An exposed strand poses a mixed chemical problem: its backbone offers hydrogen bonds, while its side chains set greasy surfaces beside negative charges. A binder has to repay the cost of stripping water from such a site. Here the site belongs to a tRNA ligase phosphodiesterase domain-containing protein, and the binder is a 66-residue miniprotein. All structures and effects on binding come from computation, not measurement.

The target sequence, possibly a single domain: MQPSTSKGILWGVIQSPLTIPKRYPYGTPHHITLQFGVEREDWKHLEGVEFQASTLYEAWNSKIQAMTVRIPPSIPCQIKTPHISISWRDGVKPYESNLMLASEFDSQIIVSAYKFKIEFLEWIA

The starting binder: MRRVELDMPHNNFLDIAAPFLKRNGLSDKTWFRKRKNGRADAIIEDMPDDLAERLKREIEEKLRER

At the outset, the binder's second strand pairs with the target's backbone at Phe105 and Ser107, and its first helix lies against the target's Tyr57 and Ile109. Each variant is built from and compared with the reference, the best design so far. Changed residues are always the binder's.

What happens when Phe32 to Tyr and Arg33 to Glu are made together on the second strand? Predicted binding is greatly reduced, and no reliable pose emerges. In the reference, Phe32 rests against the target's Tyr57, Phe105, Ser107 and Ile109, while Arg33 forms salt bridges to its Glu104 and Asp106. Glutamate would probably repel those acids, and tyrosine brings a hydroxyl to a largely greasy patch, but the two effects cannot be separated.

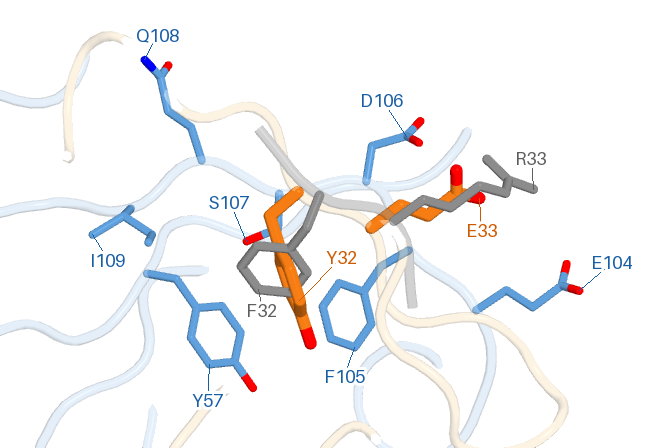
Phe32 to Tyr and Arg33 to Glu are laid onto the earlier pose near target Tyr57, Glu104 and Asp106, with old side chains gray, new ones orange and target residues blue. Here and below, any dashes link polar atoms that lie close in one sampled model; the text follows the consensus of the predictions, so the two can differ.

What about Phe32 to Arg with Arg33 to Tyr? This greatly reduces predicted binding, again leaving the pose uncertain. The strand still has a ring and a positive charge, but in reverse order. Neighboring side chains on a strand point opposite ways, so the charge would likely face the greasy patch and the ring the acids.

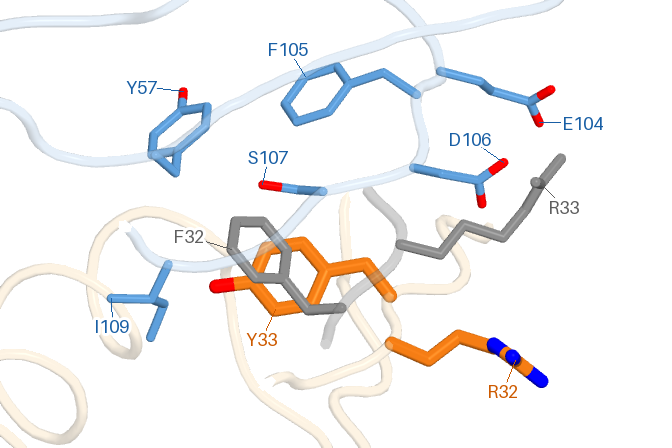
Phe32 to Arg and Arg33 to Tyr are laid onto the earlier pose beside target Tyr57, Glu104, Asp106 and Ile109.

How does Ala18 to Met, in the first helix, fare? Predicted binding is improved, and this variant becomes the reference. Alanine only grazes the target's Ile109, whereas methionine reaches both Ile109 and Tyr57, suggesting that its long, flexible, nonpolar side chain fills spare room. Binder Leu21 also gains contact with Ile109 as Phe13 loses it, and binder Lys22 adds a hydrogen bond to the target backbone at Ile110.

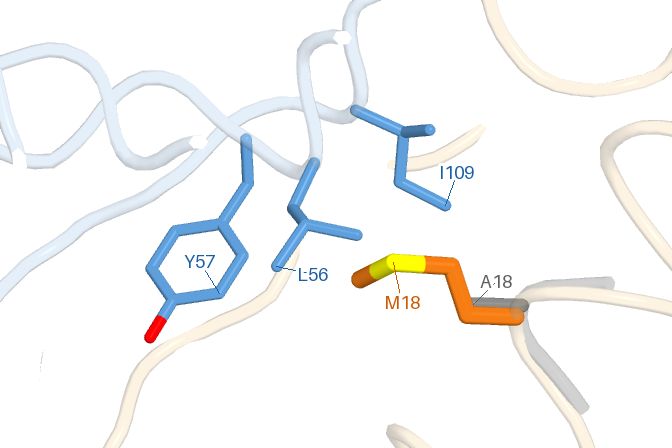
Ala18 to Met is shown with target Leu56, Tyr57 and Ile109.

What follows from Trp31 to Lys and Lys34 to Asn, both on the second strand? Predicted binding is sharply reduced, with no dependable pose. In the reference, Trp31 touches the target's Trp60 and Gln108, while Lys34 lies along its Phe105 and hydrogen-bonds to its backbone at Ser103. Lysine lacks tryptophan's broad face and asparagine lacks lysine's reach, so either change could be responsible.

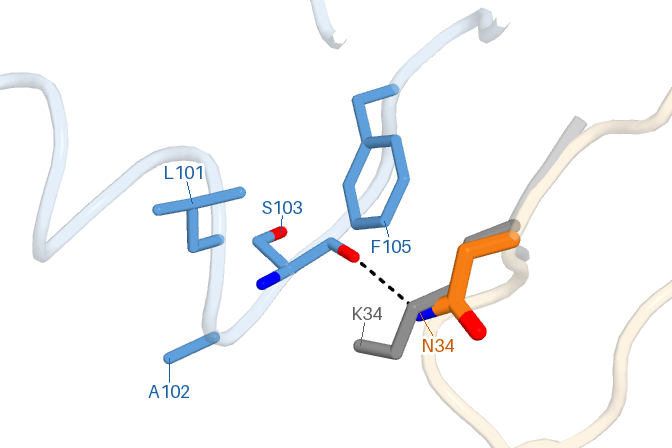
Lys34 to Asn is shown with target Ala102, Ser103 and Phe105.

What results from Ser27 to Ala in a loop, with Trp31 to Tyr? The pair improves predicted binding, and both changes are carried forward. Like serine, alanine touches the target's Ile109, and shedding a hydroxyl may suit that nonpolar neighbor. Tyr31 keeps the contact with target Trp60 but gives up Gln108. The contacts alone do not explain the gain.

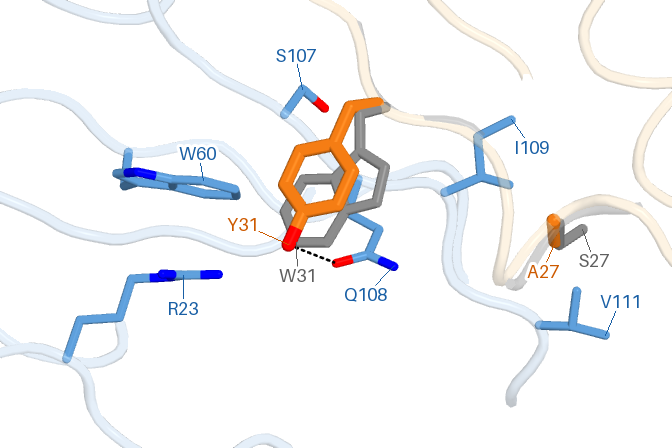
Ser27 to Ala and Trp31 to Tyr are shown near target Trp60, Gln108 and Ile109.

How does the binder respond to Leu14 to Met in the first helix, with Phe32 to Tyr? Predicted binding is reduced. Met14 meets the target's Tyr57 just as leucine does, and binder His10 now touches it too. Tyr32 gains a hydrogen bond to target Ser107 and contact with Phe105, but leaves Tyr57 and Ile109. Trading that packing for a polar bond may be a poor exchange, though Met14 could also contribute.

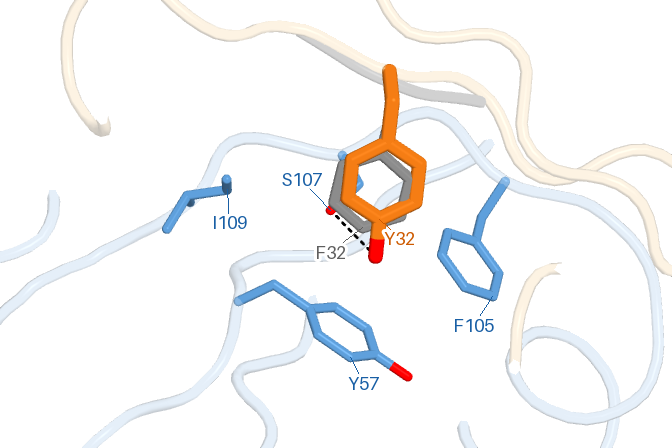
Phe32 to Tyr is shown among target Tyr57, Phe105, Ser107 and Ile109.

What do Phe32 to Leu and Arg33 to Asn do? They leave predicted binding much reduced. Leu32 preserves the backbone pairing with target Ser107 but none of the ring's packing. Asn33 replaces the salt bridge to target Asp106 with hydrogen bonds to that residue and the Phe105 backbone. Binder His10 gains contact with target Tyr57, while Lys22 loses a bond to the backbone of target Leu56. Strand pairing apparently cannot make up for the missing ring and charge.

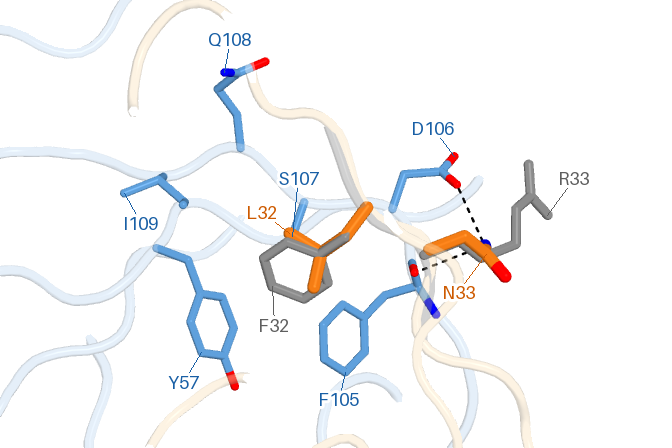
Phe32 to Leu and Arg33 to Asn are shown with target Tyr57, Asp106, Ser107 and Ile109.

What comes of combining Ala27 to Val, Arg33 to Tyr and Lys34 to Arg? Predicted binding is heavily reduced. Val27 adds contact with target Val111, and Tyr33 lies across target Glu104 to Asp106, hydrogen-bonding to Glu104, but the salt bridge is gone. Arg34 bonds to the target backbone at Ser103, whereas lysine also reaches Ala102. Binder Leu21 and Lys22 lose their links to target Ile109 and Leu56, respectively. The missing charge at 33 is a plausible cause, though not an isolated one.

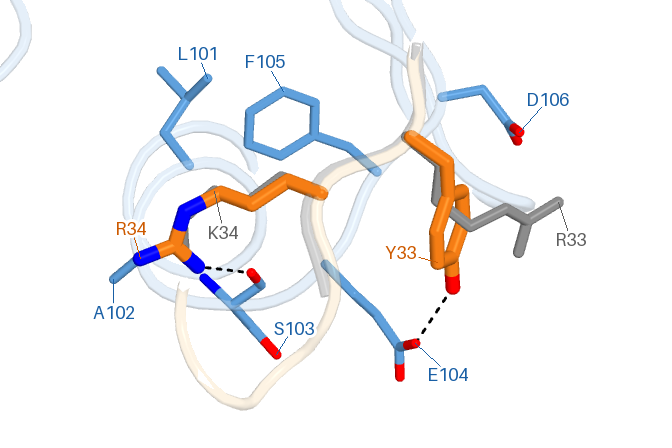
Arg33 to Tyr and Lys34 to Arg are shown along target Ala102 through Asp106.

What is the effect of Leu21 to Ile in the first helix and Arg35 to Tyr on the second strand? Predicted binding is improved, making this the reference. Ile21 touches the target's Ile109 as leucine does, and position 35 only skims its Ser103 and Glu104 either way. However, binder Phe32 regains target Phe105, and Arg33 again bridges to Glu104 as well as Asp106. The benefit may be indirect, through better seating of the strand.

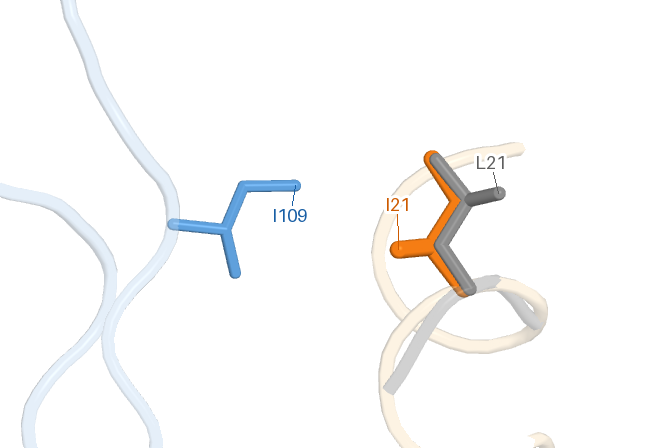
Leu21 to Ile is shown against target Ile109.

How do Lys36 to Pro in a loop and Arg54 to Glu in the second helix fare? Together they reduce predicted binding. Pro36 rests on the target's Glu104, which lysine only brushes, and position 54 has no lasting target contact in either form. The contacts offer no clear reason, although both changes make the binder less positive, perhaps a drawback at a site bearing acids.

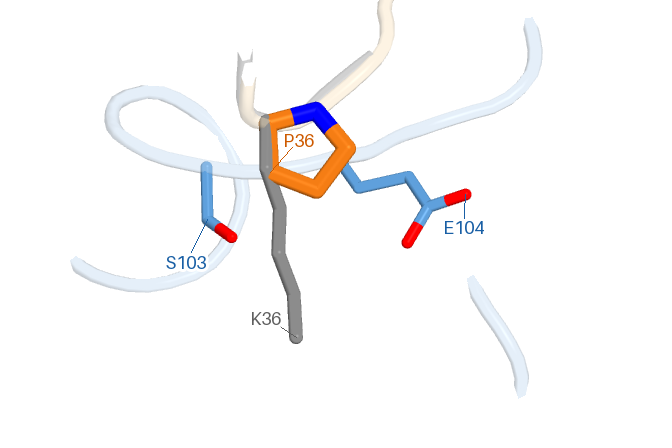
Lys36 to Pro is shown beside target Ser103 and Glu104.

What does Lys34 to Phe do alone? Predicted binding is greatly reduced. Phenylalanine keeps both the packing and the backbone pairing with target Phe105, but cannot reproduce lysine's hydrogen bonds to the target backbone at Ala102 and Ser103. Binder Tyr31 loses target Trp60, and Phe32 loses Phe105 while adding a backbone bond to Ser107. Lysine's amino group probably matters because it can meet exposed carbonyls at the end of the target's short helix.

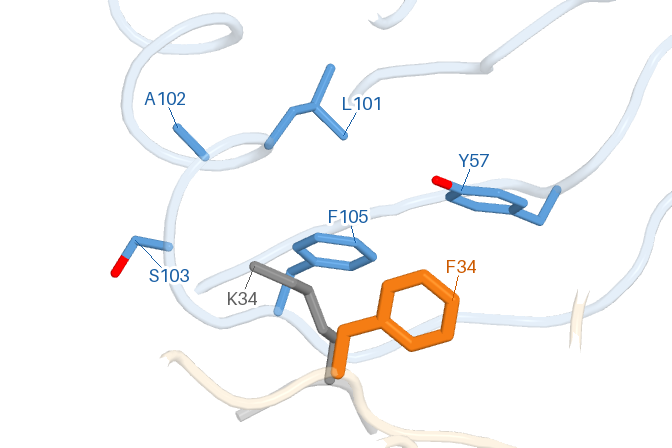
Lys34 to Phe is shown with target Ala102, Ser103 and Phe105.

What happens with Lys22 to Val in the first helix and Thr30 to Val on the second strand? The variant has far reduced predicted binding and no trustworthy pose. In the reference, Lys22 hydrogen-bonds to the target backbone at Thr55, Leu56 and Ile110, and lies against Leu56, Ile109 and Val111. Valine's side chain cannot make those bonds. Thr30, which touches target Ile109, keeps roughly its shape as valine, so Lys22 is the likelier cause, though it is not tested alone.

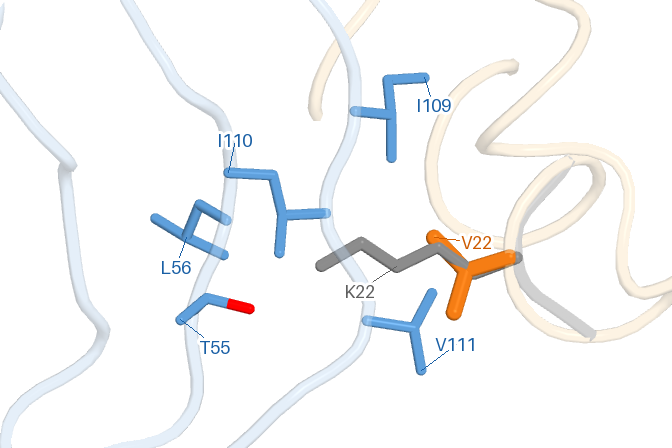
Lys22 to Val is laid onto the earlier pose near target Thr55, Leu56 and Ile110.

What about Ile21 to Val with Arg33 to Phe? Predicted binding is steeply reduced, and the pose cannot be established. Valine offers less surface to the target's Ile109, while phenylalanine cannot form arginine's salt bridges to its Glu104 and Asp106. Both losses may contribute.

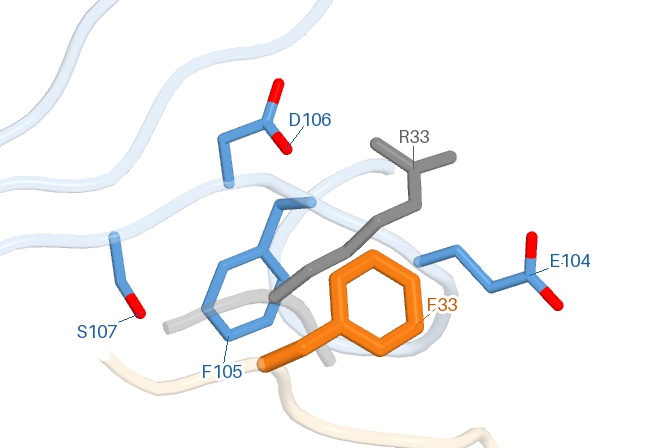
Arg33 to Phe is shown with target Glu104 and Asp106.

How does a variant with Ile21 to Tyr, Phe32 to Leu and Lys36 to Gln compare? Its predicted binding is greatly reduced, without a convincing pose. Tyrosine may crowd the target's Ile109, and leucine probably fills less of the space that Phe32 occupies among target Tyr57, Phe105 and Ile109. Lys36 has little target contact to lose, although its charge goes too.

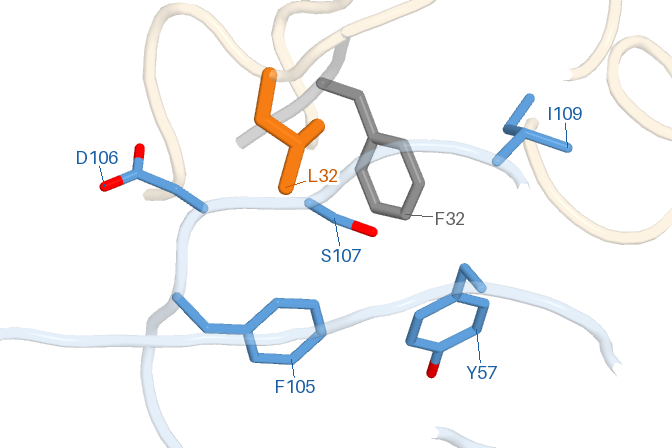
Phe32 to Leu is laid onto the earlier pose among target Tyr57, Phe105 and Ile109.

What follows from His10 to Phe in the first helix, Asn37 to Asp in a loop and Asp41 to Tyr on the third strand? Predicted binding is improved, and all three changes are kept. Histidine scarcely meets the target's Tyr57 and Phe105, whereas Phe10 settles against both. Positions 37 and 41 have no steady target contact before or after, and binder Tyr31 leaves target Trp60. The less polar ring at 10 is the likeliest source of the gain, but it is not isolated.

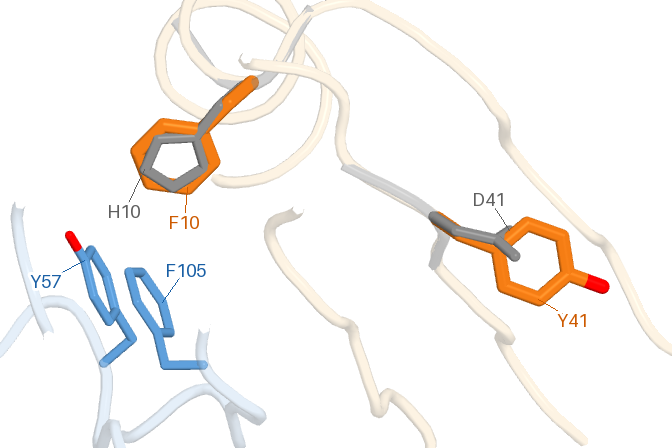
His10 to Phe and Asp41 to Tyr are shown with target Tyr57 and Phe105.

What results from Phe10 to Leu, Leu14 to Phe and Phe32 to Gly? Predicted binding is drastically reduced, and no credible pose is found. In the reference, all three positions touch the target's Tyr57. The changes remove two rings from that cluster and add one that may not fit. Glycine could also loosen the binder strand that pairs with target Ser107.

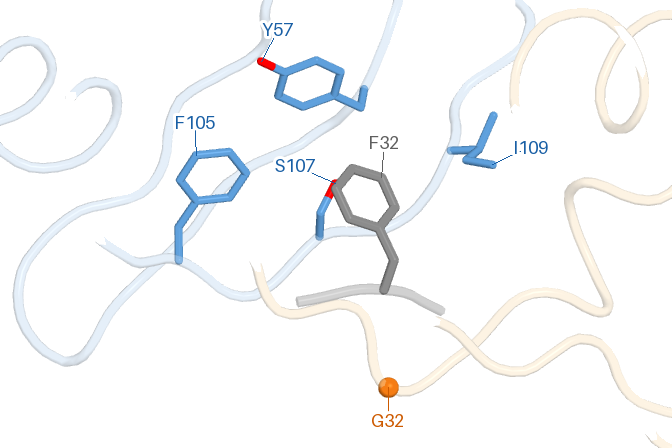
Phe32 to Gly is laid onto the earlier pose near target Tyr57, Phe105, Ser107 and Ile109.

The best design carries His10 to Phe, Ala18 to Met, Leu21 to Ile, Ser27 to Ala, Trp31 to Tyr, Arg35 to Tyr, Asn37 to Asp and Asp41 to Tyr. Its predicted binding is greatly improved over the start, and its interface is modelled with confidence.

Its sequence: MRRVELDMPFNNFLDIAMPFIKRNGLADKTYFRKYKDGRAYAIIEDMPDDLAERLKREIEEKLRER

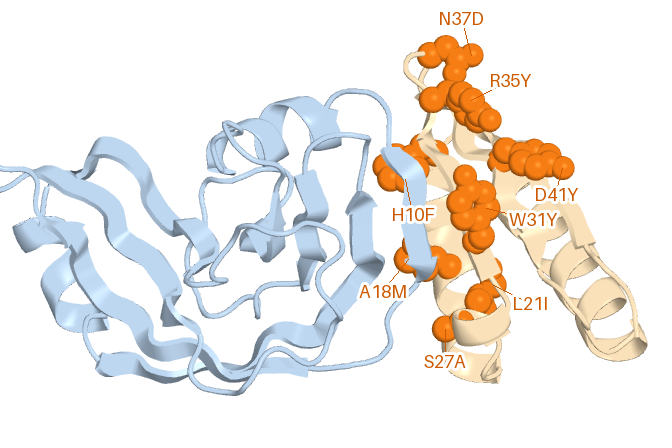
The final complex shows the target in pale blue and the binder in pale orange, with side chains that differ from the start as orange spheres.

The predictions favor a binder that pairs its backbone with the target's Phe105 and Ser107 and covers the target's Tyr57, Phe105 and Ile109 with nonpolar side chains. Binder Phe32 spans that patch, supported by a ring at 10, leucine at 14, methionine at 18, isoleucine at 21 and small residues at 27 and 30. Position 31 accommodates tyrosine, which in the final model hydrogen-bonds to target Asp106.

Around this patch, the predictions favor long, positive side chains on the binder: Arg33 facing target Glu104 and Asp106, and Lys22 and Lys34 reaching exposed target backbone. They argue against shrinking Phe32 or making it polar, removing or reversing the charge at 33, and replacing either lysine with a nonpolar residue. Of these warnings, only the one for Lys34 rests on a change made alone.